The target is DUF86 domain-containing protein, from Pseudomonadota: MPSRPPRHDPADCLTDIIDNAERIERYLAGMDRAAFEADGRTRDAVERCVERVCEAVHRLGDRAEALMPGDPWGDIRGTGNRLRHAYDRVDPDVIWAAARHEVPALAADARRALERLEDSDSDGG
The starting design is a nanobody, numbered, like the target, sequentially along the chain shown: DVQLQASGGGSVQAGGSLRLSCVASQNIDRFYALGWYRQVPGSQRERVALIIRSYPTYAGSVEGRFTISRDNAKNSIYLQMNNLKPEDSAVYYCRAFRRRVYWGQGTQVTVSS

Computed backbone of the complex, before any changes:
């Protein structure tokens, strides 16, 4: 398989956010919180996707706020910290809130950021 | 390198439909964004539709009439154009973005009253 571009490439990080948000949307289609809590397989898959979103945000570093201005940063970075440092499984309610609210909002911002990067290349090229 | 081949243009009456196709020489999943642009002589190319991963967006003038889609298995993107109007007449170009922009050759769409 071709290698991924360098890990700090902002467009790759934005793409990871978008792709994982799409996976979460598919996994949670038609599911409420009670069904999510009862389905360990879906919970594990969604948690992994949330973790990947948080990792992409971490790799963007200080550029995340500049590329995606908005308010979900406290929540998404807090969830990422909990996932990285959890000795025990992260509270399903935290994962649910991230998956249903913070991640979709971040993905919308990531799509706009990627569009802006594309437009800058078009003008420069 | 990346080649994009657009096709499907032609002449139709107002109210008609056309479907544009664009085939890439590489796996289209590698691109951050894919799109369709159009140009009339003497003007800049304007974005008509953009698909960022699985999420489409449209210029306001075509929303509800045009649909962009992708088929990763065929390395292709499509533009379904319904309820065509004379102002949709233009040369249409497909475009792909990953680190830089790649353009396809144009395909002419002509809509008559």
């Amino acid at each position: 398989m071709p290698s991924r571009p360098p890990r700090h490439d902002p467009a790759d990080c934005l793409t990871d956010i978008i792709d994982n948000a799409e996976r979460i949307e598919r996994y949670l289609a038609g599911m409420d919180r009670a069904a999510f809590e009862a389905d360990g397989r879906t919970r594990d898959a969604v948690e992994r996707c949330v973790e990947r979103v948080c990792e992409a945000v971490h790799r963007l570093g200080d550029r995340a706020e500049a590329l995606m201005p908005g308010d979900p940063w406290g929540d998404i970075r807090g969830t990422g910290n909990r996932l990285r440092h959890a000795y025990d499984r992260v509270d399903p309610d935290v994962i649910w809130a991230a998956a249903r609210h913070e991640v979709p909002a971040l993905a919308a911002d990531a799509r706009r950021a990627l569009e802006r990067l594309e437009d800058s290349d078009s003008d420069g090229g | 390198d990346v080649q994009l081949q657009a096709s499907g243009g032609g002449s139709v009456q107002a109210g008609g439909s056309l479907r544009l196709s664009c085939v890439a020489s590489q796996n289209i999943d590698r691109f951050y964004a894919l799109g369709w642009y159009r140009q009339v002589p003497g003007s800049q190319r304007e974005r008509v539709a953009l698909i960022i991963r699985s999420y489409p967006t449209y210029a306001g003038s075509v929303e509800g009439r045009f649909t962009i889609s992708r088929d990763n298995a065929k390395n292709s993107i499509y533009l379904q154009m319904n309820n065509l109007k004379p102002e949709d007449s233009a040369v249409y170009y497909c475009r792909a973005f990953r680190r830089r922009v790649y353009w396809g050759q144009g395909t002419q769409v002509t809509v008559s009253s």
Structures and outcomes here are all computed, not measured: a model predicts how each complex fits together, and how well it rates the interface decides whether a change counts as a gain or a loss.

The first mutant takes the starting design, which is the best design so far, and makes the mutation R53K in CDR2. Does swapping one positively charged side chain for another matter?

Result: R53K is predicted to be harmful, and R53 stays. In the best design so far, the binder's R53 lies against the target's T15 and I18 and forms a salt bridge with D19. For K53 the model settles on no reliable placement, so there are no new contacts to compare. Lysine keeps the charge but is a smaller group, so charge alone is probably not enough here.

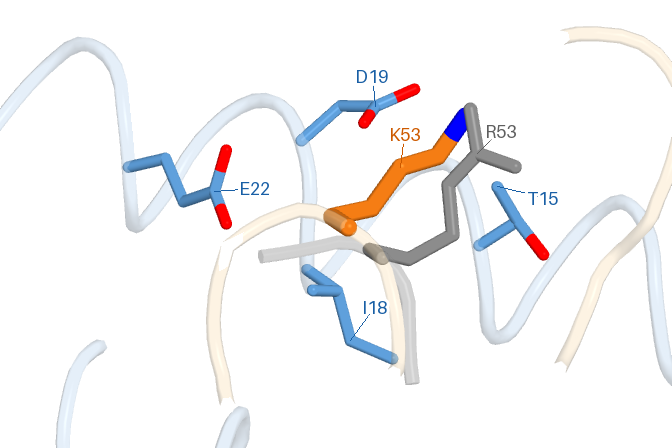
Close-up of R53K near target residues T15, I18, D19 and E22, with the old side chain in gray, the new one in orange and the target's residues in blue. Throughout, dashed lines are the polar contacts of just the one model drawn; only those that persist from model to model count as bonds in the text.

Next comes I52R, one position earlier in CDR2. What happens when a greasy side chain becomes a long, charged one?

Result: The mutant is a poorer predicted binder, so I52 is kept. The binder's I52 sits against R111 and E115 of the target, and the model offers no trustworthy pose for R52. A likely problem is the new positive charge arriving close to the target's own R111, although E115 might have been expected to offset some of that.

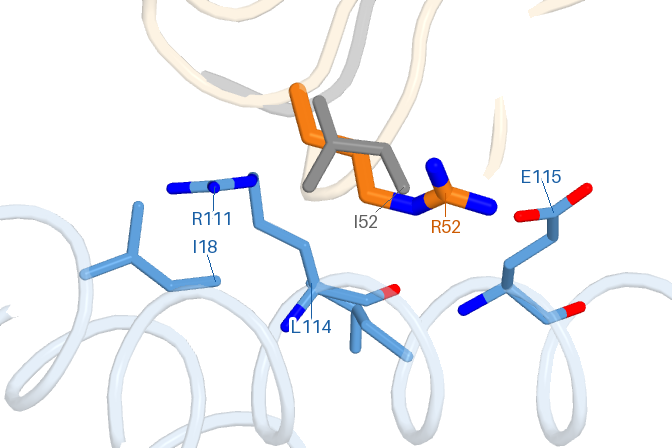
Close-up of I52R, with the variant laid onto the earlier design's pose, near target residues I18, R111, L114 and E115.

The same position can be changed far more gently. In the mutation I52L, the side chain stays greasy and keeps its size. Is that harmless?

Result: No; predicted binding is weaker, and the best design so far is unchanged. I52 had been touching R111 and E115, while L52 comes without a dependable pose. Since leucine matches isoleucine in size and greasiness, the difference may lie in where the side chain branches, but the contacts cannot confirm this.

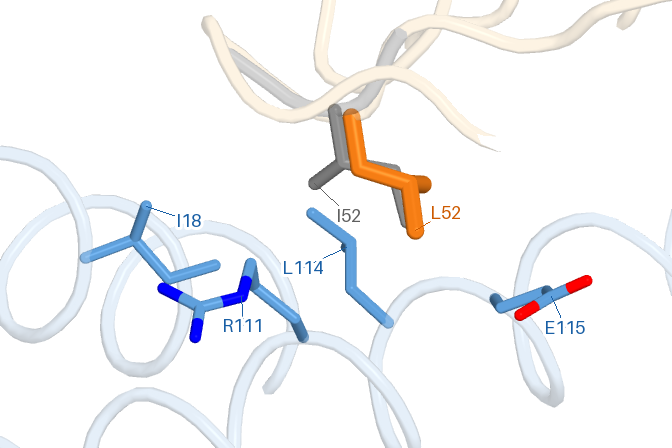
Close-up of I52L near target residues I18, R111, L114 and E115.

Now consider CDR3 and the mutation V101S, which trades a small greasy side chain for a small polar one. Better, worse or neither?

Result: Neither. V101S is predicted to be harmless, scoring about level with the best design so far, and it is not carried forward. V101 rests against the target's S122. S101 instead hydrogen-bonds to D121 through both its backbone and its side chain. Elsewhere on the binder, Y37 gains a hydrogen bond to E118 and R95 a salt bridge with D121. The new polar contacts perhaps only make up for the greasy contact that is lost.

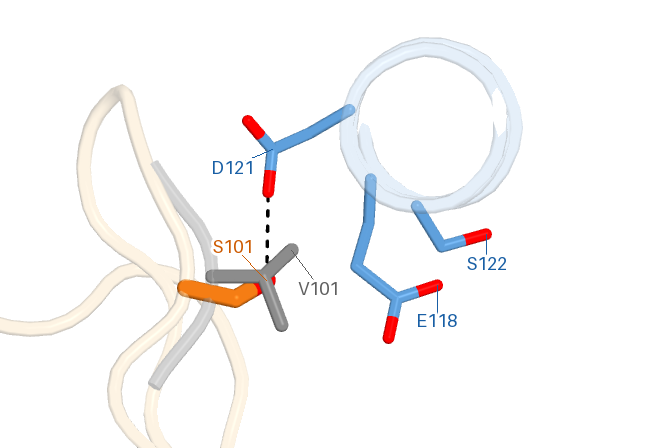
Close-up of V101S near target residues E118, D121 and S122.

Also in CDR3, the mutation F97W replaces one aromatic side chain with a larger one that can also hydrogen-bond. How does the mutant compare?

Result: It scores above the best design so far and takes its place, so W97 is carried forward. F97 lay against L117, E118 and D121 of the target. W97 keeps all three, adds L114 and hydrogen-bonds to D121. The framework residue Y37 also gains a hydrogen bond to E118, while R95 loses one to the backbone of E118. The gain plausibly comes from tryptophan's greater size and its polar NH group, which together let it serve both greasy and acidic neighbors.

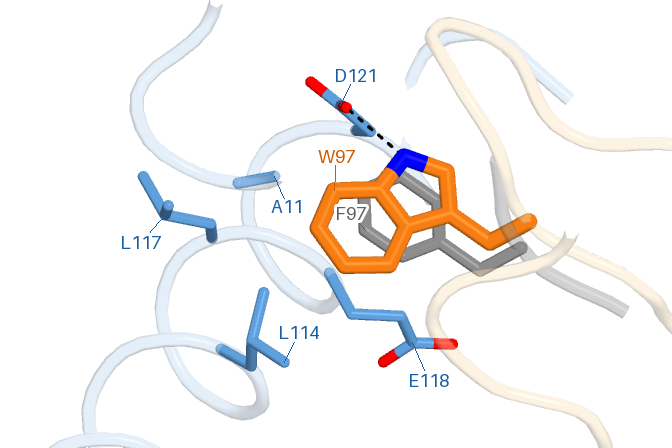
Close-up of F97W near target residues A11, L114, L117, E118 and D121.

With W97 in place, the next mutant carries R53G in CDR2, which removes the side chain altogether. What is the effect?

Result: Predicted affinity is much lower, and R53 remains. The arginine was still lying against T15 and I18 and pairing with the target's D19; the model finds no convincing pose for the glycine version. Glycine can supply neither the bulk nor the positive charge, which probably leaves D19 without a partner.

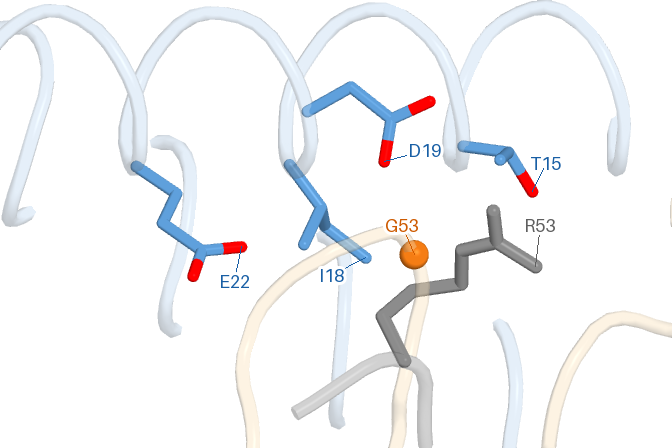
Close-up of R53G near target residues T15, I18, D19 and E22.

Back at position 52 in CDR2, the mutation I52M offers a flexible, unbranched greasy side chain. Can it stand in for isoleucine?

Result: I52M is predicted to be very harmful, and the best design so far keeps I52. In this design the isoleucine touches R111, L114 and E115 of the target, whereas M52 has no pose firm enough to interpret. Methionine is greasy too, so greasiness by itself does not seem to satisfy this position. Isoleucine's compact, branched shape may be what matters.

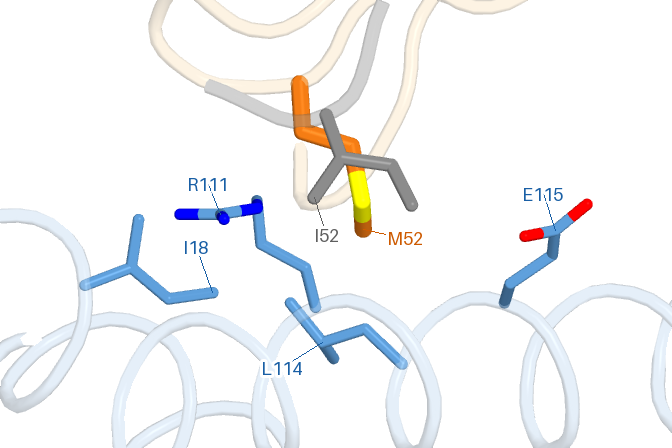
Close-up of I52M, with the variant laid onto the earlier design's pose, near target residues I18, R111, L114 and E115.

In CDR1, the mutation Y32W enlarges an aromatic side chain. A larger aromatic was also the change in F97W; does the idea carry over to this position?

Result: It does not. The mutant is a far poorer predicted binder, and Y32 stays. Y32 touches the target's A11 and D12 and hydrogen-bonds to D12, but the model cannot place the W32 version with any confidence. Tryptophan may simply be too bulky for this spot, though without a pose that remains a guess.

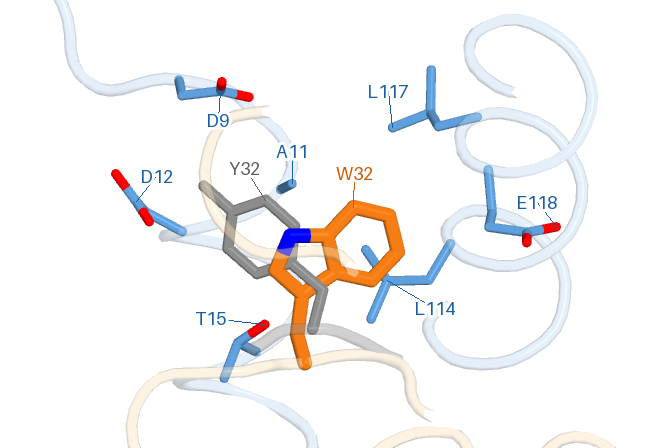
Close-up of Y32W, with the variant laid onto the earlier design's pose, near target residues D9, A11, D12, T15, L114, L117 and E118.

The same CDR1 residue is then given a positive charge by the mutation Y32K. With acidic D12 close by, does this pay off?

Result: Predicted binding is far weaker, and the best design so far is again unchanged. Tyrosine's contacts with A11 and D12 have no readable replacement, because no reliable pose emerges for K32. Lysine could in principle attract D12, but it has no aromatic ring, and that loss probably outweighs the added charge.

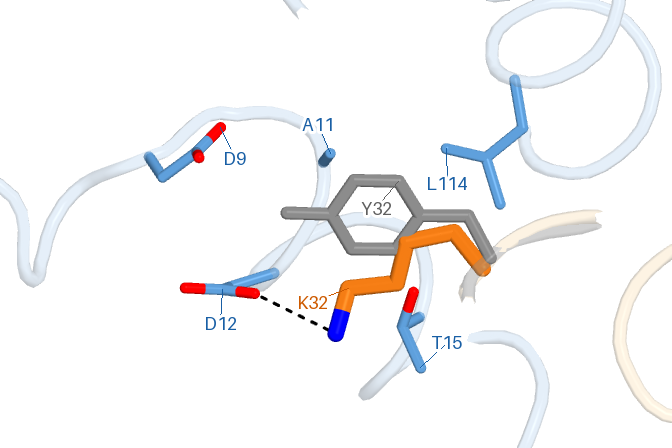
Close-up of Y32K near target residues D9, A11, D12, T15 and L114.

The mutation L50T, in CDR2, swaps a greasy side chain for a smaller, polar one. Is the leucine needed?

Result: Apparently not: the mutant scores above the best design so far, and T50 is carried forward alongside W97. L50 had been resting against the target's E115, while T50 makes no lasting contact with the target. V101 regains its contact with S122, but Y37 loses its hydrogen bond to E118, and R47 loses salt bridges with E115 and E118. On balance these changes do not explain the improvement. One possibility is that a greasy side chain was poorly matched to acidic E115.

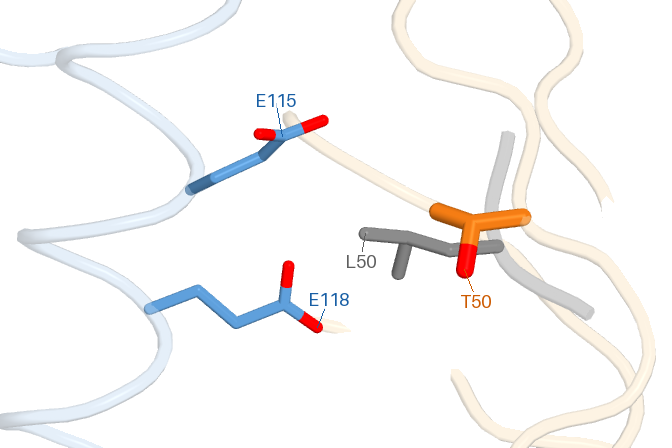
Close-up of L50T near target residues E115 and E118.

In CDR3, the mutation R99L replaces a positive charge with a greasy side chain. What does the best design so far lose or gain by it?

Result: It loses heavily; R99L is predicted to be very harmful, and R99 stays. R99 forms a salt bridge with D9, in a loop of the target, and the leucine version yields no pose worth trusting. Leucine carries no charge, so it cannot pair with D9, which is the likeliest reason for the drop.

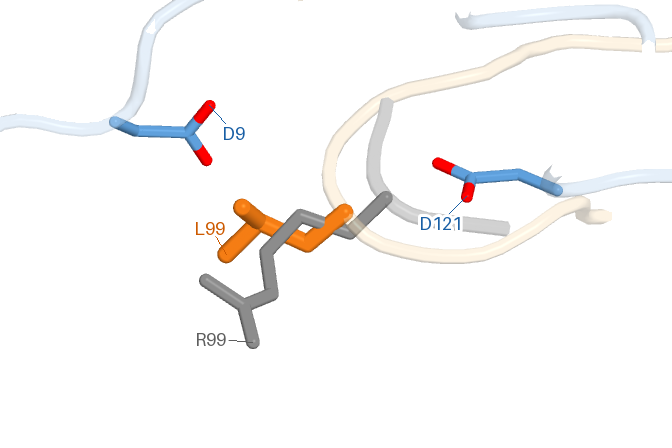
Close-up of R99L near target residues D9 and D121.

Position 97 in CDR3 is tested again, this time with the mutation W97Q. Glutamine can hydrogen-bond but has no ring. Is that sufficient?

Result: The mutant scores far below the best design so far, which keeps W97. The tryptophan touches L114, L117, E118 and D121 of the target and hydrogen-bonds to D121; nothing dependable can be said about where Q97 goes. The ability to hydrogen-bond evidently does not make up for the missing aromatic bulk, which probably does much of the work beside the two leucines.

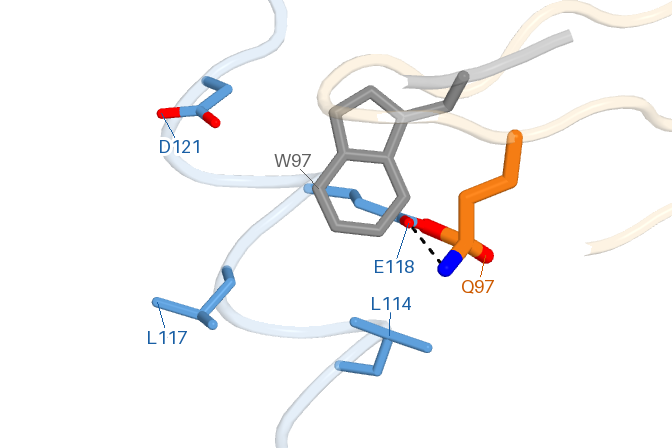
Close-up of W97Q near target residues L114, L117, E118 and D121.

In CDR1, the mutation A33Y puts a large aromatic side chain where a very small one had been. Does extra reach help?

Result: Predicted affinity is much lower, and A33 is retained. The alanine makes only marginal contact with the target's E118, so little was being earned there directly. The model gives no secure pose for Y33. The likely trouble is crowding, with tyrosine needing room that alanine does not.

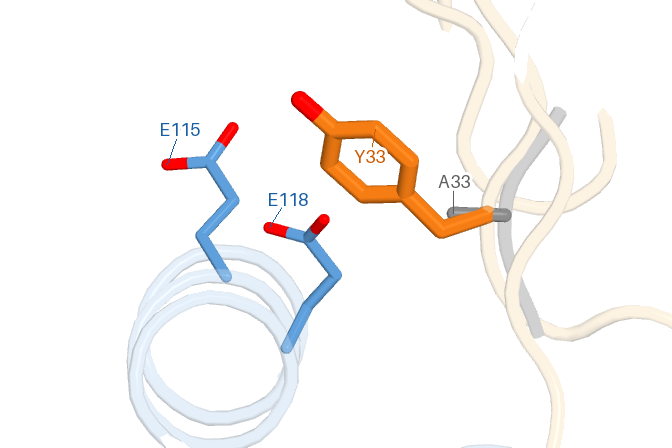
Close-up of A33Y near target residues E115 and E118.

The CDR2 mutation R53A cuts the arginine back to a short, uncharged stub. How well does the best design so far tolerate it?

Result: Badly: this is a far poorer predicted binder, and R53 is kept. The contacts with T15 and I18 and the salt bridge with D19 belong to the arginine, and the alanine version has no confident placement. Alanine lacks both the length and the charge to replace them, which fits the size of the drop.

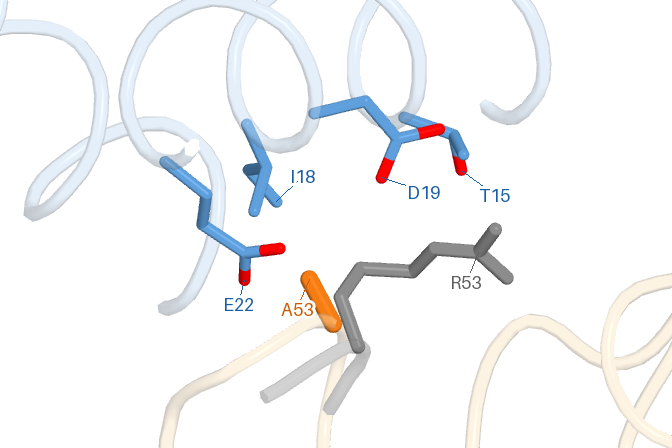
Close-up of R53A, with the variant laid onto the earlier design's pose, near target residues T15, I18, D19 and E22.

At position 32 in CDR1, the mutation Y32H brings in a smaller aromatic ring that is also polar. Where does this mutant land?

Result: Y32H is predicted to be helpful and becomes the best design so far, with H32 joining W97 and T50. Y32 touched A11 and D12 and hydrogen-bonded to D12. H32 keeps those contacts, also reaches L114, and adds a hydrogen bond to T15. Histidine probably suits the spot because it is compact, aromatic and polar at once.

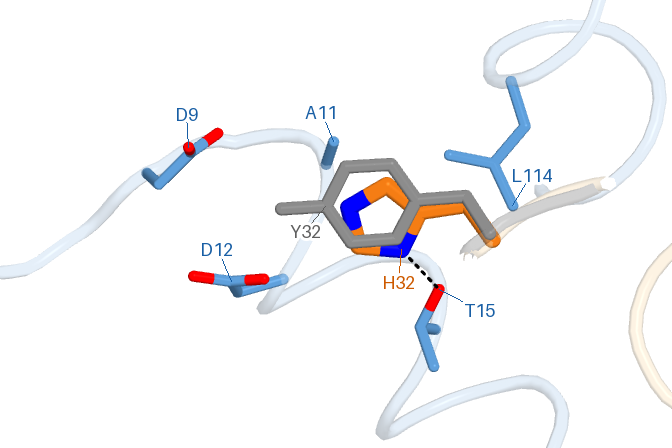
Close-up of Y32H near target residues D9, A11, D12, T15 and L114.

The mutation R53K in CDR2 now returns, in a design that carries H32, T50 and W97. Does the new setting change the answer?

Result: Predicted binding is weaker, so R53 stays. This time there is a pose to read: K53 keeps the salt bridge with the target's D19 and touches I18, but it no longer rests against T15. The neighboring I52 also loses its contact with E115. Arginine's larger charged group probably fills the site better than lysine's.

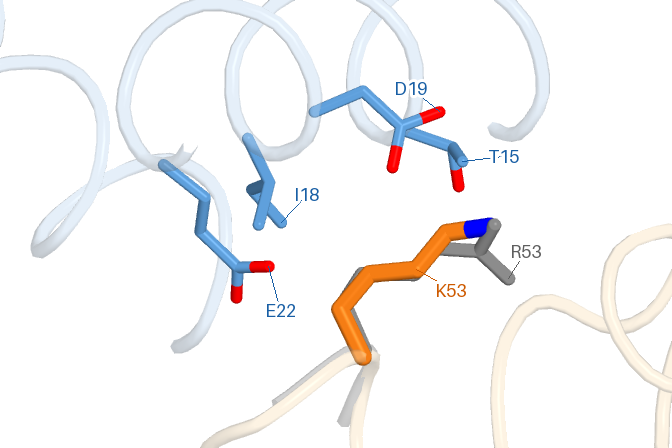
Close-up of R53K, in the design with H32, T50 and W97, near target residues T15, I18, D19 and E22.

The best design overall therefore carries Y32H, L50T and F97W, and it is a far better predicted binder than the starting design: DVQLQASGGGSVQAGGSLRLSCVASQNIDRFHALGWYRQVPGSQRERVATIIRSYPTYAGSVEGRFTISRDNAKNSIYLQMNNLKPEDSAVYYCRAWRRRVYWGQGTQVTVSS

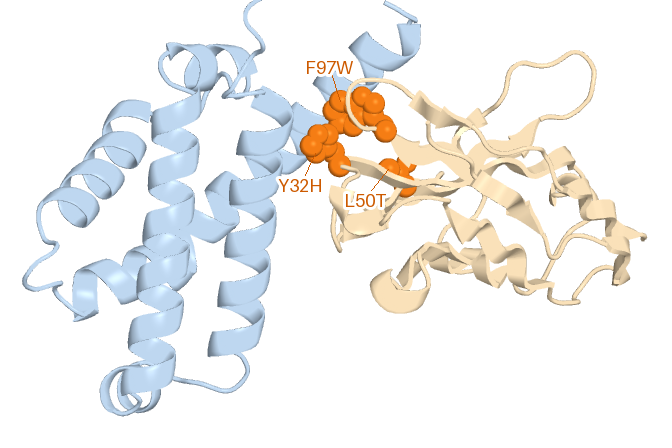
The whole final complex, with the target in pale blue, the binder in pale orange and the side chains that differ from the start shown as orange spheres.

What, then, does this target want from a binder? The predictions favor positive charge facing its acidic residues, with aromatic and greasy side chains filling the spaces between. Position 53 calls for arginine: glycine and alanine fail, and lysine falls short even when it keeps the salt bridge with D19. Position 99 also favors arginine, opposite D9, though leucine is the only alternative tried. Position 97 needs a large aromatic, with tryptophan preferred over phenylalanine and glutamine a poor substitute. Position 32 favors a compact, polar aromatic, with histidine ahead of tyrosine; tryptophan and lysine are best avoided.

Position 52 favors isoleucine over leucine, methionine and arginine, for reasons the contacts leave open. Position 33 should stay small, judging by tyrosine's failure. Threonine is preferred to leucine at position 50 even though it makes no lasting contact, so losing a contact is not always a loss. Position 101 accepts valine or serine about equally. R95, R98, S54 and Y55 also touch the target in the final model, but none of them was varied, so their importance remains untested.